# Swapping residues in a nanobody against a UPF0175 family protein

Target, a UPF0175 family protein (possibly one domain of it) from a candidate division KSB1 bacterium: MIQPQPTHANTEIDALVRTGLYQNHDEVISDALRNLLLNNKALRLELAIELFRADEVSLGRAAEIAGIDRWEFQDILHQRHIPIIIEAESAEAMDRDIARFFSKEQ

Starting nanobody: QVQLVESGGALVQPGGSLRLSCAASGFSVMLTDVRWYRQAPGKEREWVAGMGPLDDSTSYEDSVKGRFTISRDDARNTVYLQMNSLKPEDTAVYYCNVDVKGNYWGQGTQVTVSS

Co-folded model of the target and the binder:
């Protein structure tokens, strides 16, 4: 008996690697994640919002991840009261825009 | 930090094949619109091929359609451009390009097709 202590899914991932269809665990996980996101539009949106909120991607990039146009993505951020911060050279203009944006929402 | 490193460029005869690689770090190629561009001497940089996130779509410039194939290996975070039936007009420096928090380009890899 092998004595594994990783996640509950490790037995299945190990077996998939043994089939030769995948070279390693990372390939299985990458393929699983890709298929999960391809088949779950709501989860894809939630991922995009979190990456944007955490400042890991630009607004345009987040919209691409979500699979929707940029303006639709901005509307969703607006509805969820998530601030949109643009580059530092326009910080004063951005501050005014953010303030007006949140004022209209309240 | 976002980085892109192209490789695989070489001197080949007309009709030959090459595979270019773009090794990426600092972001996930699976979740990125990744593009190949090329720049021939004395010409402006032109779009060649693109692949949207999650294999949503691939697209190609007309002159390379049917000859070039973009693909990606998500586990290695690498994008490829398979170039077949190469012609002298394909001679250029090839770049990969992404937009994560701003546009990023690799340093380019030289492809030369000469009879």
């Amino acid at each position: 008996m092998i004595q594994p202590q990783p996640t509950h899914a490790n037995t299945e991932i190990d077996a998939l690697v043994r089939t030769g269809l995948y070279q390693n665990h990372d390939e299985v996980i990458s393929d699983a994640l890709r298929n999960l996101l391809l088949n779950n539009k709501a989860l894809r949106l939630e991922l995009a919002i979190e990456l944007f909120r955490a400042d890991e991607v630009s607004l345009g990039r987040a919209a691409e991840i979500a699979g929707i146009d940029r303006w639709e993505f901005q509307d969703i951020l607006h509805q969820r009261h998530i601030p949109i911060i643009i580059e530092a050279e326009s910080a004063e203009a951005m501050d005014r825009d953010i303030a007006r944006f949140f004022s209209k929402e309240q | 930090q976002v980085q892109l490193v192209e490789s695989g460029g070489a001197l080949v005869q007309p009709g030959g094949s090459l595979r270019l690689s773009c090794a990426a770090s600092g972001f996930s190629v699976m979740l990125t619109d990744v593009r190949w561009y090329r720049q021939a001497p004395g010409k402006e940089r032109e779009w060649v091929a693109g692949m949207g996130p999650l294999d949503d779509s691939t697209s190609y410039e007309d002159s390379v359609k049917g000859r070039f194939t973009i693909s990606r290996d998500d586990a290695r975070n690498t994008v490829y451009l398979q170039m077949n039936s190469l012609k002298p007009e394909d001679t250029a420096v090839y770049y990969c390009n992404v937009d994560v928090k701003g546009n990023y380009w690799g340093q380019g890899t030289q492809v030369t097709v000469s009879s």

The site is mostly helical. Target Leu33, Leu37, Leu38 and Ile65 offer nonpolar surface among charged residues such as Arg34, Arg44, Arg61 and Glu64. The nanobody's CDR1 and CDR2 loops lie against these helices, while CDR3 runs along the target loop from Asp55 to Ser58. Numbering is sequential along each chain, without an antibody scheme.

Every structure is modelled, and every reported effect rests on a computed assessment of the interface, not a measurement.

## Trial 1: D33R and D56G

Binder Asp33 in CDR1 sits near the similarly charged target Glu64, while binder Asp56 in CDR2 has no steady contact. Computed binding goes up. Arg33 packs against target Glu64 and forms a salt bridge, and Gly56 stays free. Turning repulsion into attraction is the likely gain, though the swaps come together. Both enter the running best.

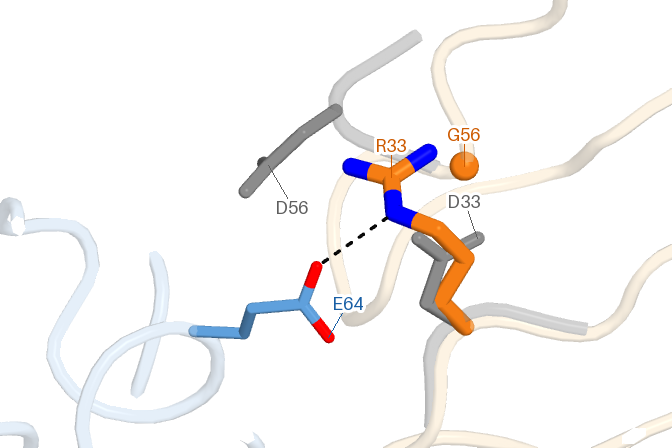
D33R and D56G with target Glu64, the old binder overlaid on the new pose; old side chains are gray, new ones orange and target residues blue. Each close-up shows one of several predicted models, with close polar atoms joined by dashes; only those that persist from model to model count as bonds in the text.

## Trial 2: S59Y and K101L

Binder Ser59 in CDR2 grazes target Glu105. Binder Lys101 in CDR3 lies along target Asp55, Glu56 and Val57, with a salt bridge and a hydrogen bond to Asp55. The pair is predicted to weaken binding greatly, and the model finds no reliable pose. Leucine cannot pair with an acid, a plausible cause, although the bulky tyrosine may contribute.

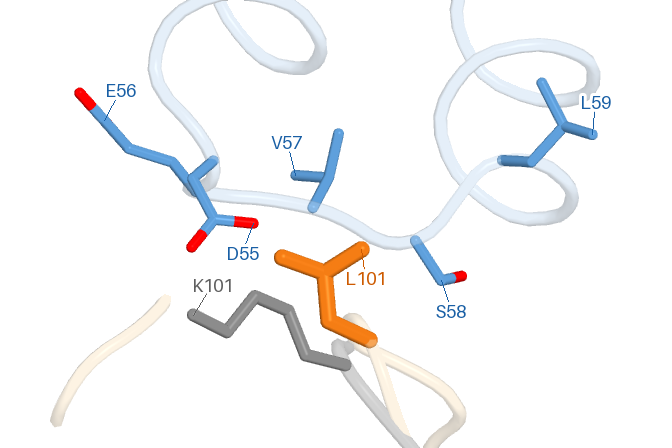
K101L overlaid on the earlier pose, beside target Asp55, Glu56 and Val57.

## Trial 3: L31V and D55V

Binder Leu31 in CDR1 packs against target Leu47 and Ile65, and its backbone bonds to target Arg61. Binder Asp55 in CDR2 brushes target Leu38. The variant is predicted to bind worse. Val31 keeps the bond and the Ile65 contact but loses Leu47, perhaps because it is too short. Val55 adds no real packing.

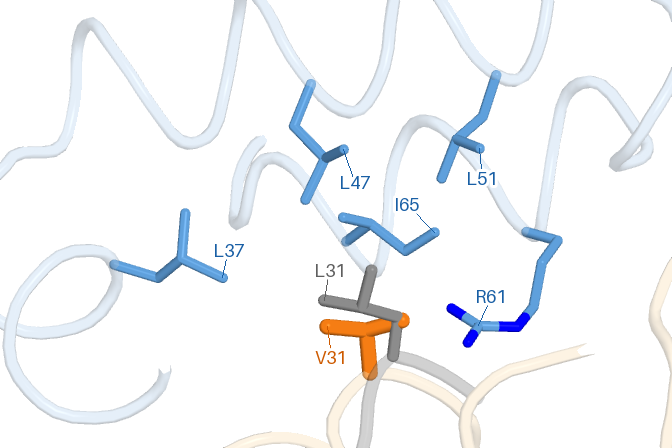
L31V with target Leu47, Arg61 and Ile65.

## Trial 4: F27V and D99Y

Binder Phe27 in CDR1 and Asp99 in CDR3 lightly touch target Arg61, and Asp99 also skims target Ser58. Computed binding goes down sharply, leaving the pose uncertain. Such faint contacts explain little. Losing an acid near arginine, or an aromatic ring that supports CDR1, could be responsible.

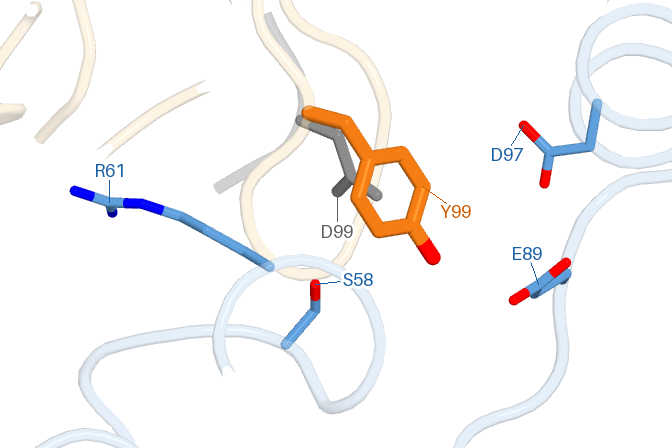
D99Y overlaid on the earlier pose, near target Ser58 and Arg61.

## Trial 5: S59T and V100L

Binder Ser59 is at the fringe, by target Glu105, and binder Val100 in CDR3 hydrogen-bonds through its backbone to target Ser58. The swaps are predicted to strengthen binding, and both are kept. Leu100 preserves the bonds, and Thr59 has no steady partner. Binder Asp99 gains packing and a salt bridge with target Arg61, while binder Leu31 and Thr32 lose Arg61 and Leu31 also loses target Ile65. The benefit may therefore be indirect.

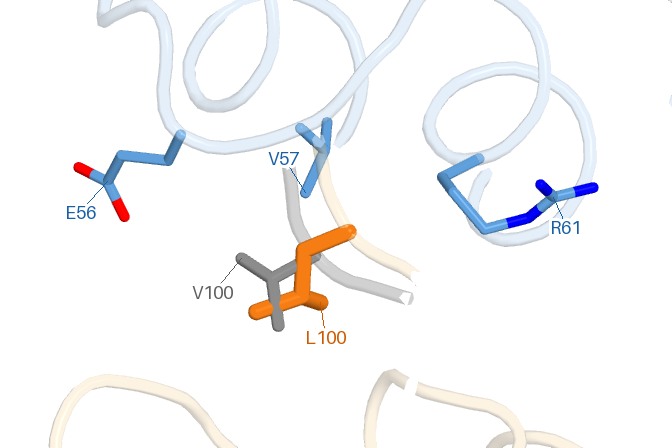
V100L with target Glu56, Val57 and Arg61, the old binder overlaid on the new pose.

## Trial 6: D99E and L100P

Binder Asp99 pairs with target Arg61, and binder Leu100 bonds to target Ser58. The change is predicted to diminish binding. Glu99 keeps the salt bridge but trades packing for a backbone bond. Pro100, lacking an amide hydrogen, retains only part of the Ser58 bonding, and binder Lys101 slips off target Glu56. CDR3 probably fits less well.

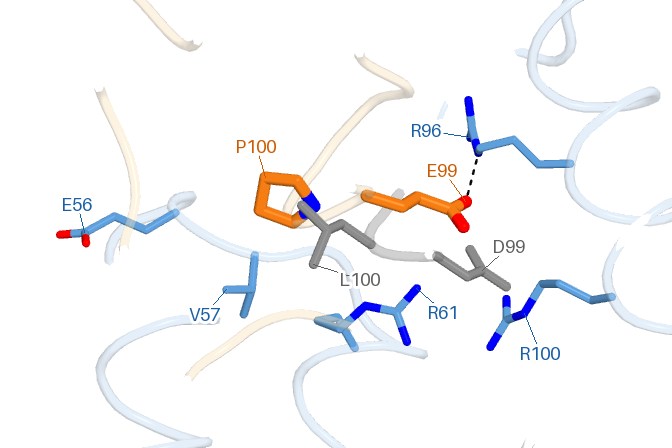
L100P and D99E near target Glu56, Val57 and Arg61.

## Trial 7: R33D and D99E

Binder Arg33 and Asp99 form salt bridges with target Glu64 and Arg61, respectively. Computed binding goes down. Asp33 again faces the negative Glu64, and Glu99 shifts its bridge to target Arg100, close to the acidic target Asp97. Either repulsion could account for the loss.

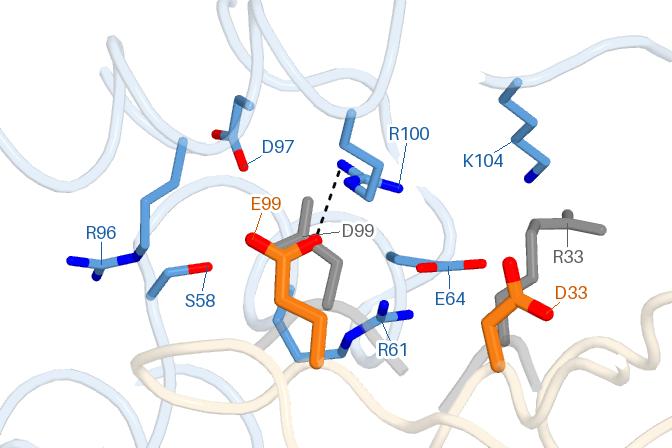
D99E and R33D with target Arg61, Glu64, Asp97 and Arg100.

## Trial 8: G50S and L100H

Binder Gly50 in CDR2 has no lasting target contact, while binder Leu100 holds target Ser58. This design is predicted to bind worse. The pose shifts, and His100 bonds to the backbone of target Glu56 instead of Ser58. That exchange looks unfavorable, although Ser50, still without a partner, could alter the nanobody internally.

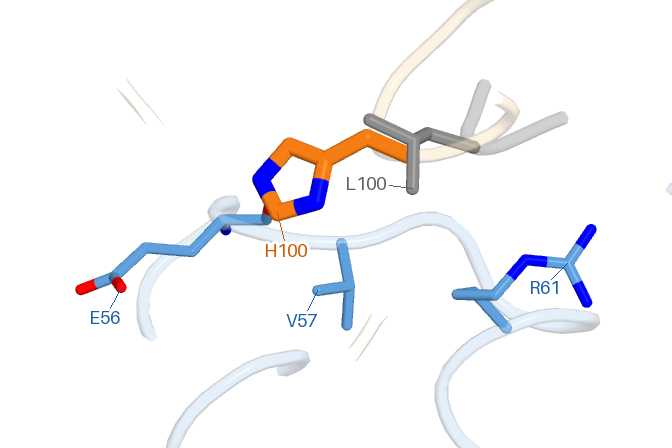
L100H beside target Glu56, Val57 and Arg61.

## Trial 9: R33D and T59S

Binder Arg33 pairs with target Glu64, and binder Thr59 has no regular contact. The swaps are predicted to be damaging. Asp33 restores the repulsion, Ser59 stays free, and binder Asp99 stops packing on target Arg61. Together with trials 1 and 7, this suggests that position 33 benefits from positive charge.

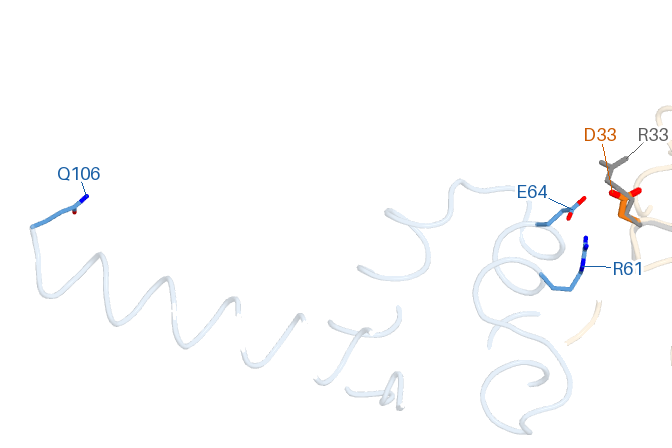
R33D with target Arg61 and Glu64.

## Trial 10: L54M and D55L

In CDR2, binder Leu54 nestles among target Arg34, Leu37, Leu38 and Arg44, and binder Asp55 rests on Leu38. Computed binding goes down steeply, with no dependable pose. Flexible methionine may fill the patch less well, and Leu55 removes an acid from an area flanked by arginines.

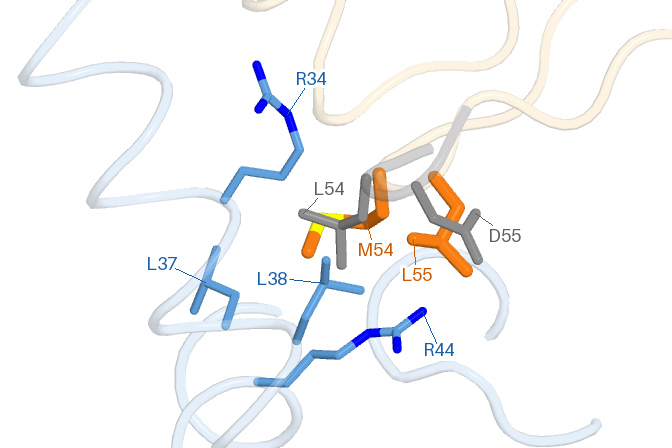
L54M and D55L with target Arg34, Leu37, Leu38 and Arg44.

## Trial 11: T32S and D55E

Binder Thr32 in CDR1 now has no steady contact, and binder Asp55 lies against target Leu38. The pair is predicted to boost binding. Glu55 keeps Leu38 and adds a salt bridge to target Arg44, probably thanks to its extra methylene. Ser32 stays free, binder framework Trp47 gains target Glu105, and binder Leu54 leaves Leu38. Both swaps join the running best.

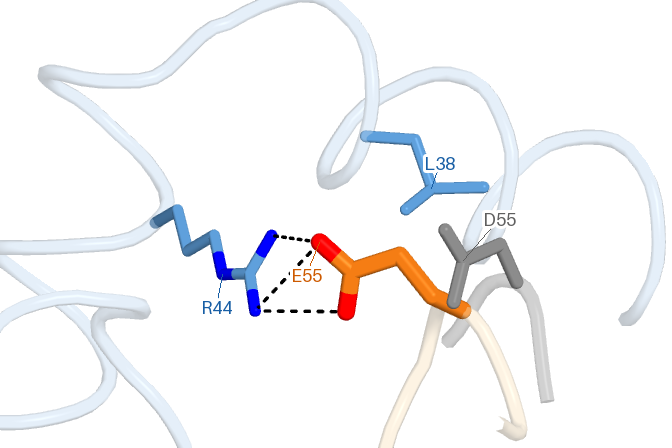
D55E with target Leu38 and Arg44.

## Trial 12: L31R and L100F

Binder Leu31 packs against target Leu47, and binder Leu100 bonds to target Ser58. The variant is predicted to bind far worse and cannot be placed with confidence. Arginine brings charge to a nonpolar patch, and phenylalanine may crowd the target loop. Either could be the cause.

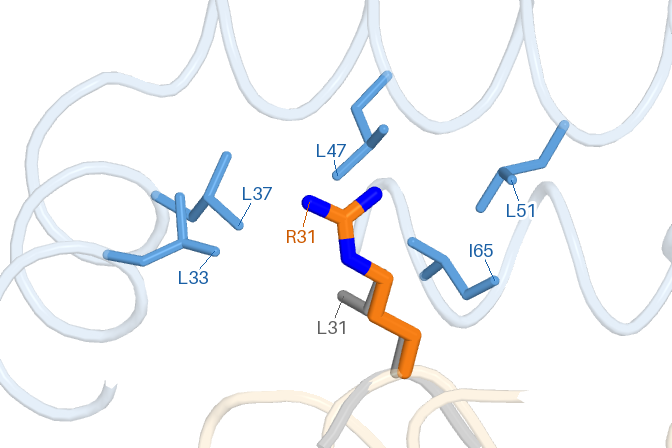
L31R overlaid on the earlier pose, among target Leu37, Leu47, Leu51 and Ile65.

## Trial 13: T59S and D99E

Binder Thr59 grazes target Gln106, while binder Asp99 now bridges both target Arg61 and Arg100. Computed binding goes down. Ser59 has no steady contact, and Glu99 keeps only Arg61. The shorter acid seems better placed here, though D99E is never tested alone.

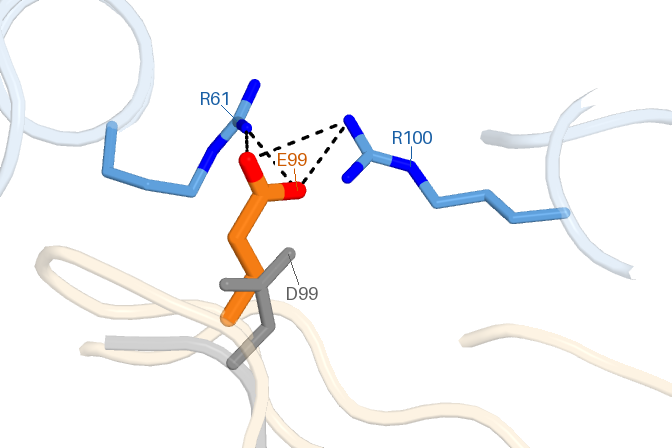
D99E with target Arg61 and Arg100.

## Trial 14: M30Q and D99A

Binder Met30 in CDR1 leans on target Arg34, and binder Asp99 engages target Arg61 and Arg100. The swaps are predicted to be severely damaging, and no convincing pose emerges. Alanine can make neither salt bridge, and polar glutamine may pack less well than methionine.

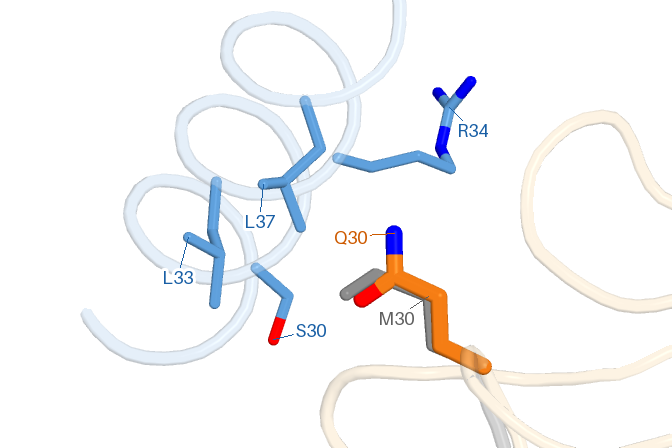
M30Q overlaid on the earlier pose, near target Leu33, Arg34 and Leu37.

## Trial 15: L54T and T59I

Binder Leu54 packs against target Leu37 and Arg44, and binder Thr59 skims target Gln106. Computed binding goes down by a wide margin. Yet Thr54 keeps both partners, adds target Leu38 and bonds through its backbone to target Arg34, while Ile59 is free. The contacts do not explain the drop, though threonine presumably buries less nonpolar surface.

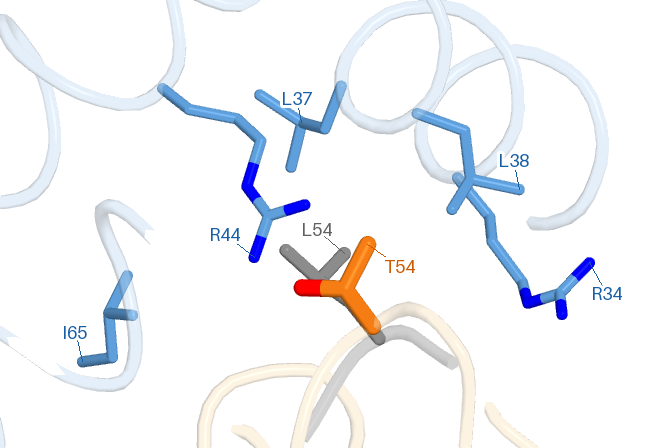
L54T with target Arg34, Leu37, Leu38 and Arg44.

## Trial 16: L54G and T59N

Again, binder Leu54 rests on target Leu37 and Arg44, with binder Thr59 just reaching target Gln106. The pair is predicted to weaken binding drastically, and the pose is unresolved. Glycine removes the packing side chain entirely, a likelier cause than the peripheral asparagine.

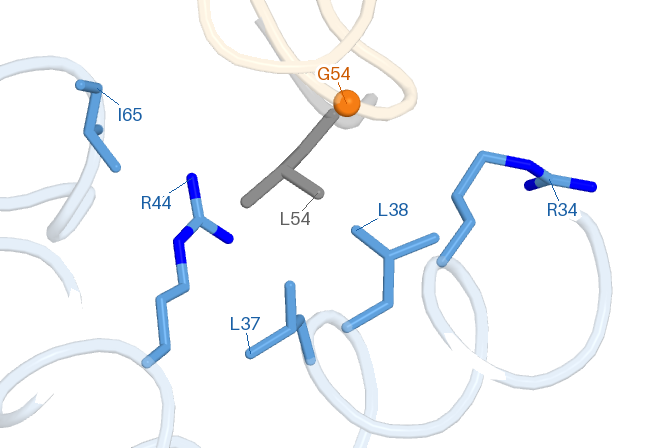
L54G overlaid on the earlier pose, facing target Leu37, Leu38 and Arg44.

## Trial 17: E55L and L100I

Binder Glu55 touches target Leu38 and pairs with target Arg44, while binder Leu100 bonds to target Ser58. The design is predicted to bind much worse. Leu55 keeps Leu38 but forfeits the salt bridge. Ile100 adds target Val57 but retains only part of the Ser58 bonding, and binder Leu31 moves from target Leu47 to Ile65. The new packing apparently cannot offset these losses.

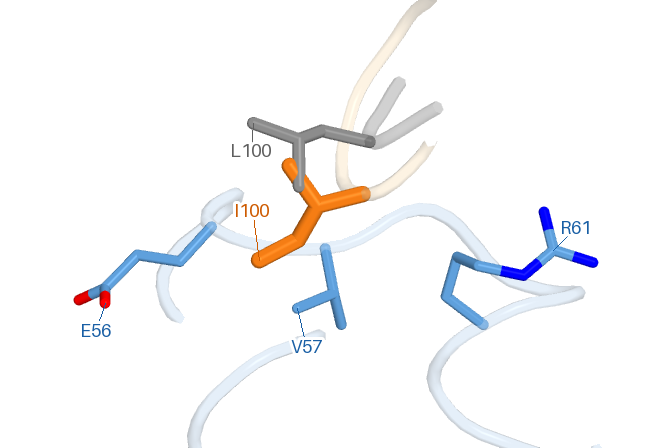
L100I beside target Glu56, Val57 and Arg61.

## Trial 18: P53N and L100Y

Binder Pro53 in CDR2 sits against target Glu64 and Ile65, and binder Leu100 holds target Ser58. Computed binding goes down heavily, without a trustworthy pose. Asparagine gives up proline's rigidity and nonpolar ring, and tyrosine may be too bulky at position 100.

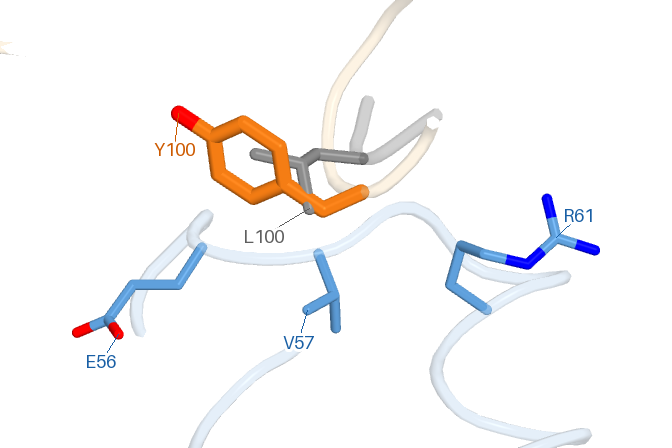
L100Y near target Glu56, Val57 and Arg61.

## Trial 19: R35Q and L100V

Binder Arg35 in CDR1 lies near the equally positive target Arg61, and binder Leu100 bonds to target Ser58. The swaps are predicted to diminish binding. Gln35 removes the repulsion and Val100 keeps the bonds, though binder Trp47 loses target Glu105. The cause is unclear, but the result agrees with trial 5 in favoring leucine over valine.

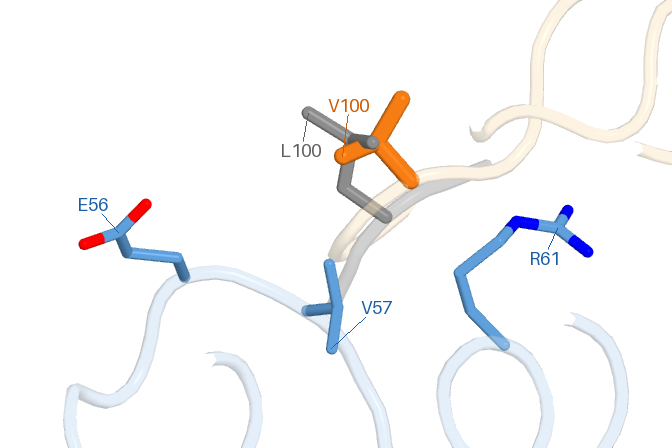
L100V with target Glu56, Val57 and Arg61.

## The resulting design

The best design comes from trial 11 and carries T32S, D33R, D55E, D56G, S59T and V100L. It has a confidently modelled interface and is predicted to bind far better than the start.

Its sequence: QVQLVESGGALVQPGGSLRLSCAASGFSVMLSRVRWYRQAPGKEREWVAGMGPLEGSTTYEDSVKGRFTISRDDARNTVYLQMNSLKPEDTAVYYCNVDLKGNYWGQGTQVTVSS

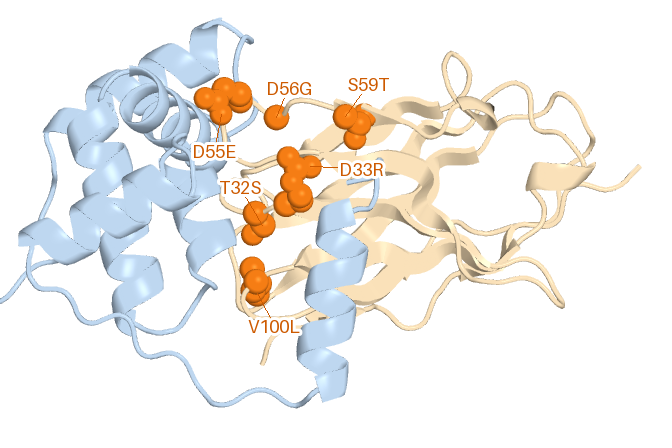
The final complex, with the target pale blue, the binder pale orange and side chains that differ from the start as orange spheres.

## What this target wants

Because every swap comes paired with another, preferences at single positions are inferences.

The predictions favor complementary charges: binder Arg33 for target Glu64, binder Glu55 for target Arg44, binder Asp99 for target Arg61 and Arg100, and binder Lys101 for target Asp55. Length seems to matter too, with glutamate preferred at 55 and aspartate at 99.

They also favor nonpolar packing on the helices: binder Leu31 on target Leu47, binder Leu54 on target Leu37 and Arg44, binder Pro53 on target Glu64 and Ile65, and binder Met30 on target Arg34. At binder position 100, leucine fares best, with its backbone bonded to target Ser58.

In the binder, the predictions argue against an acid at 33, nonpolar residues at 55 or 101, valine or arginine at 31, replacing Leu54 or Asp99, and proline or aromatic rings at 100.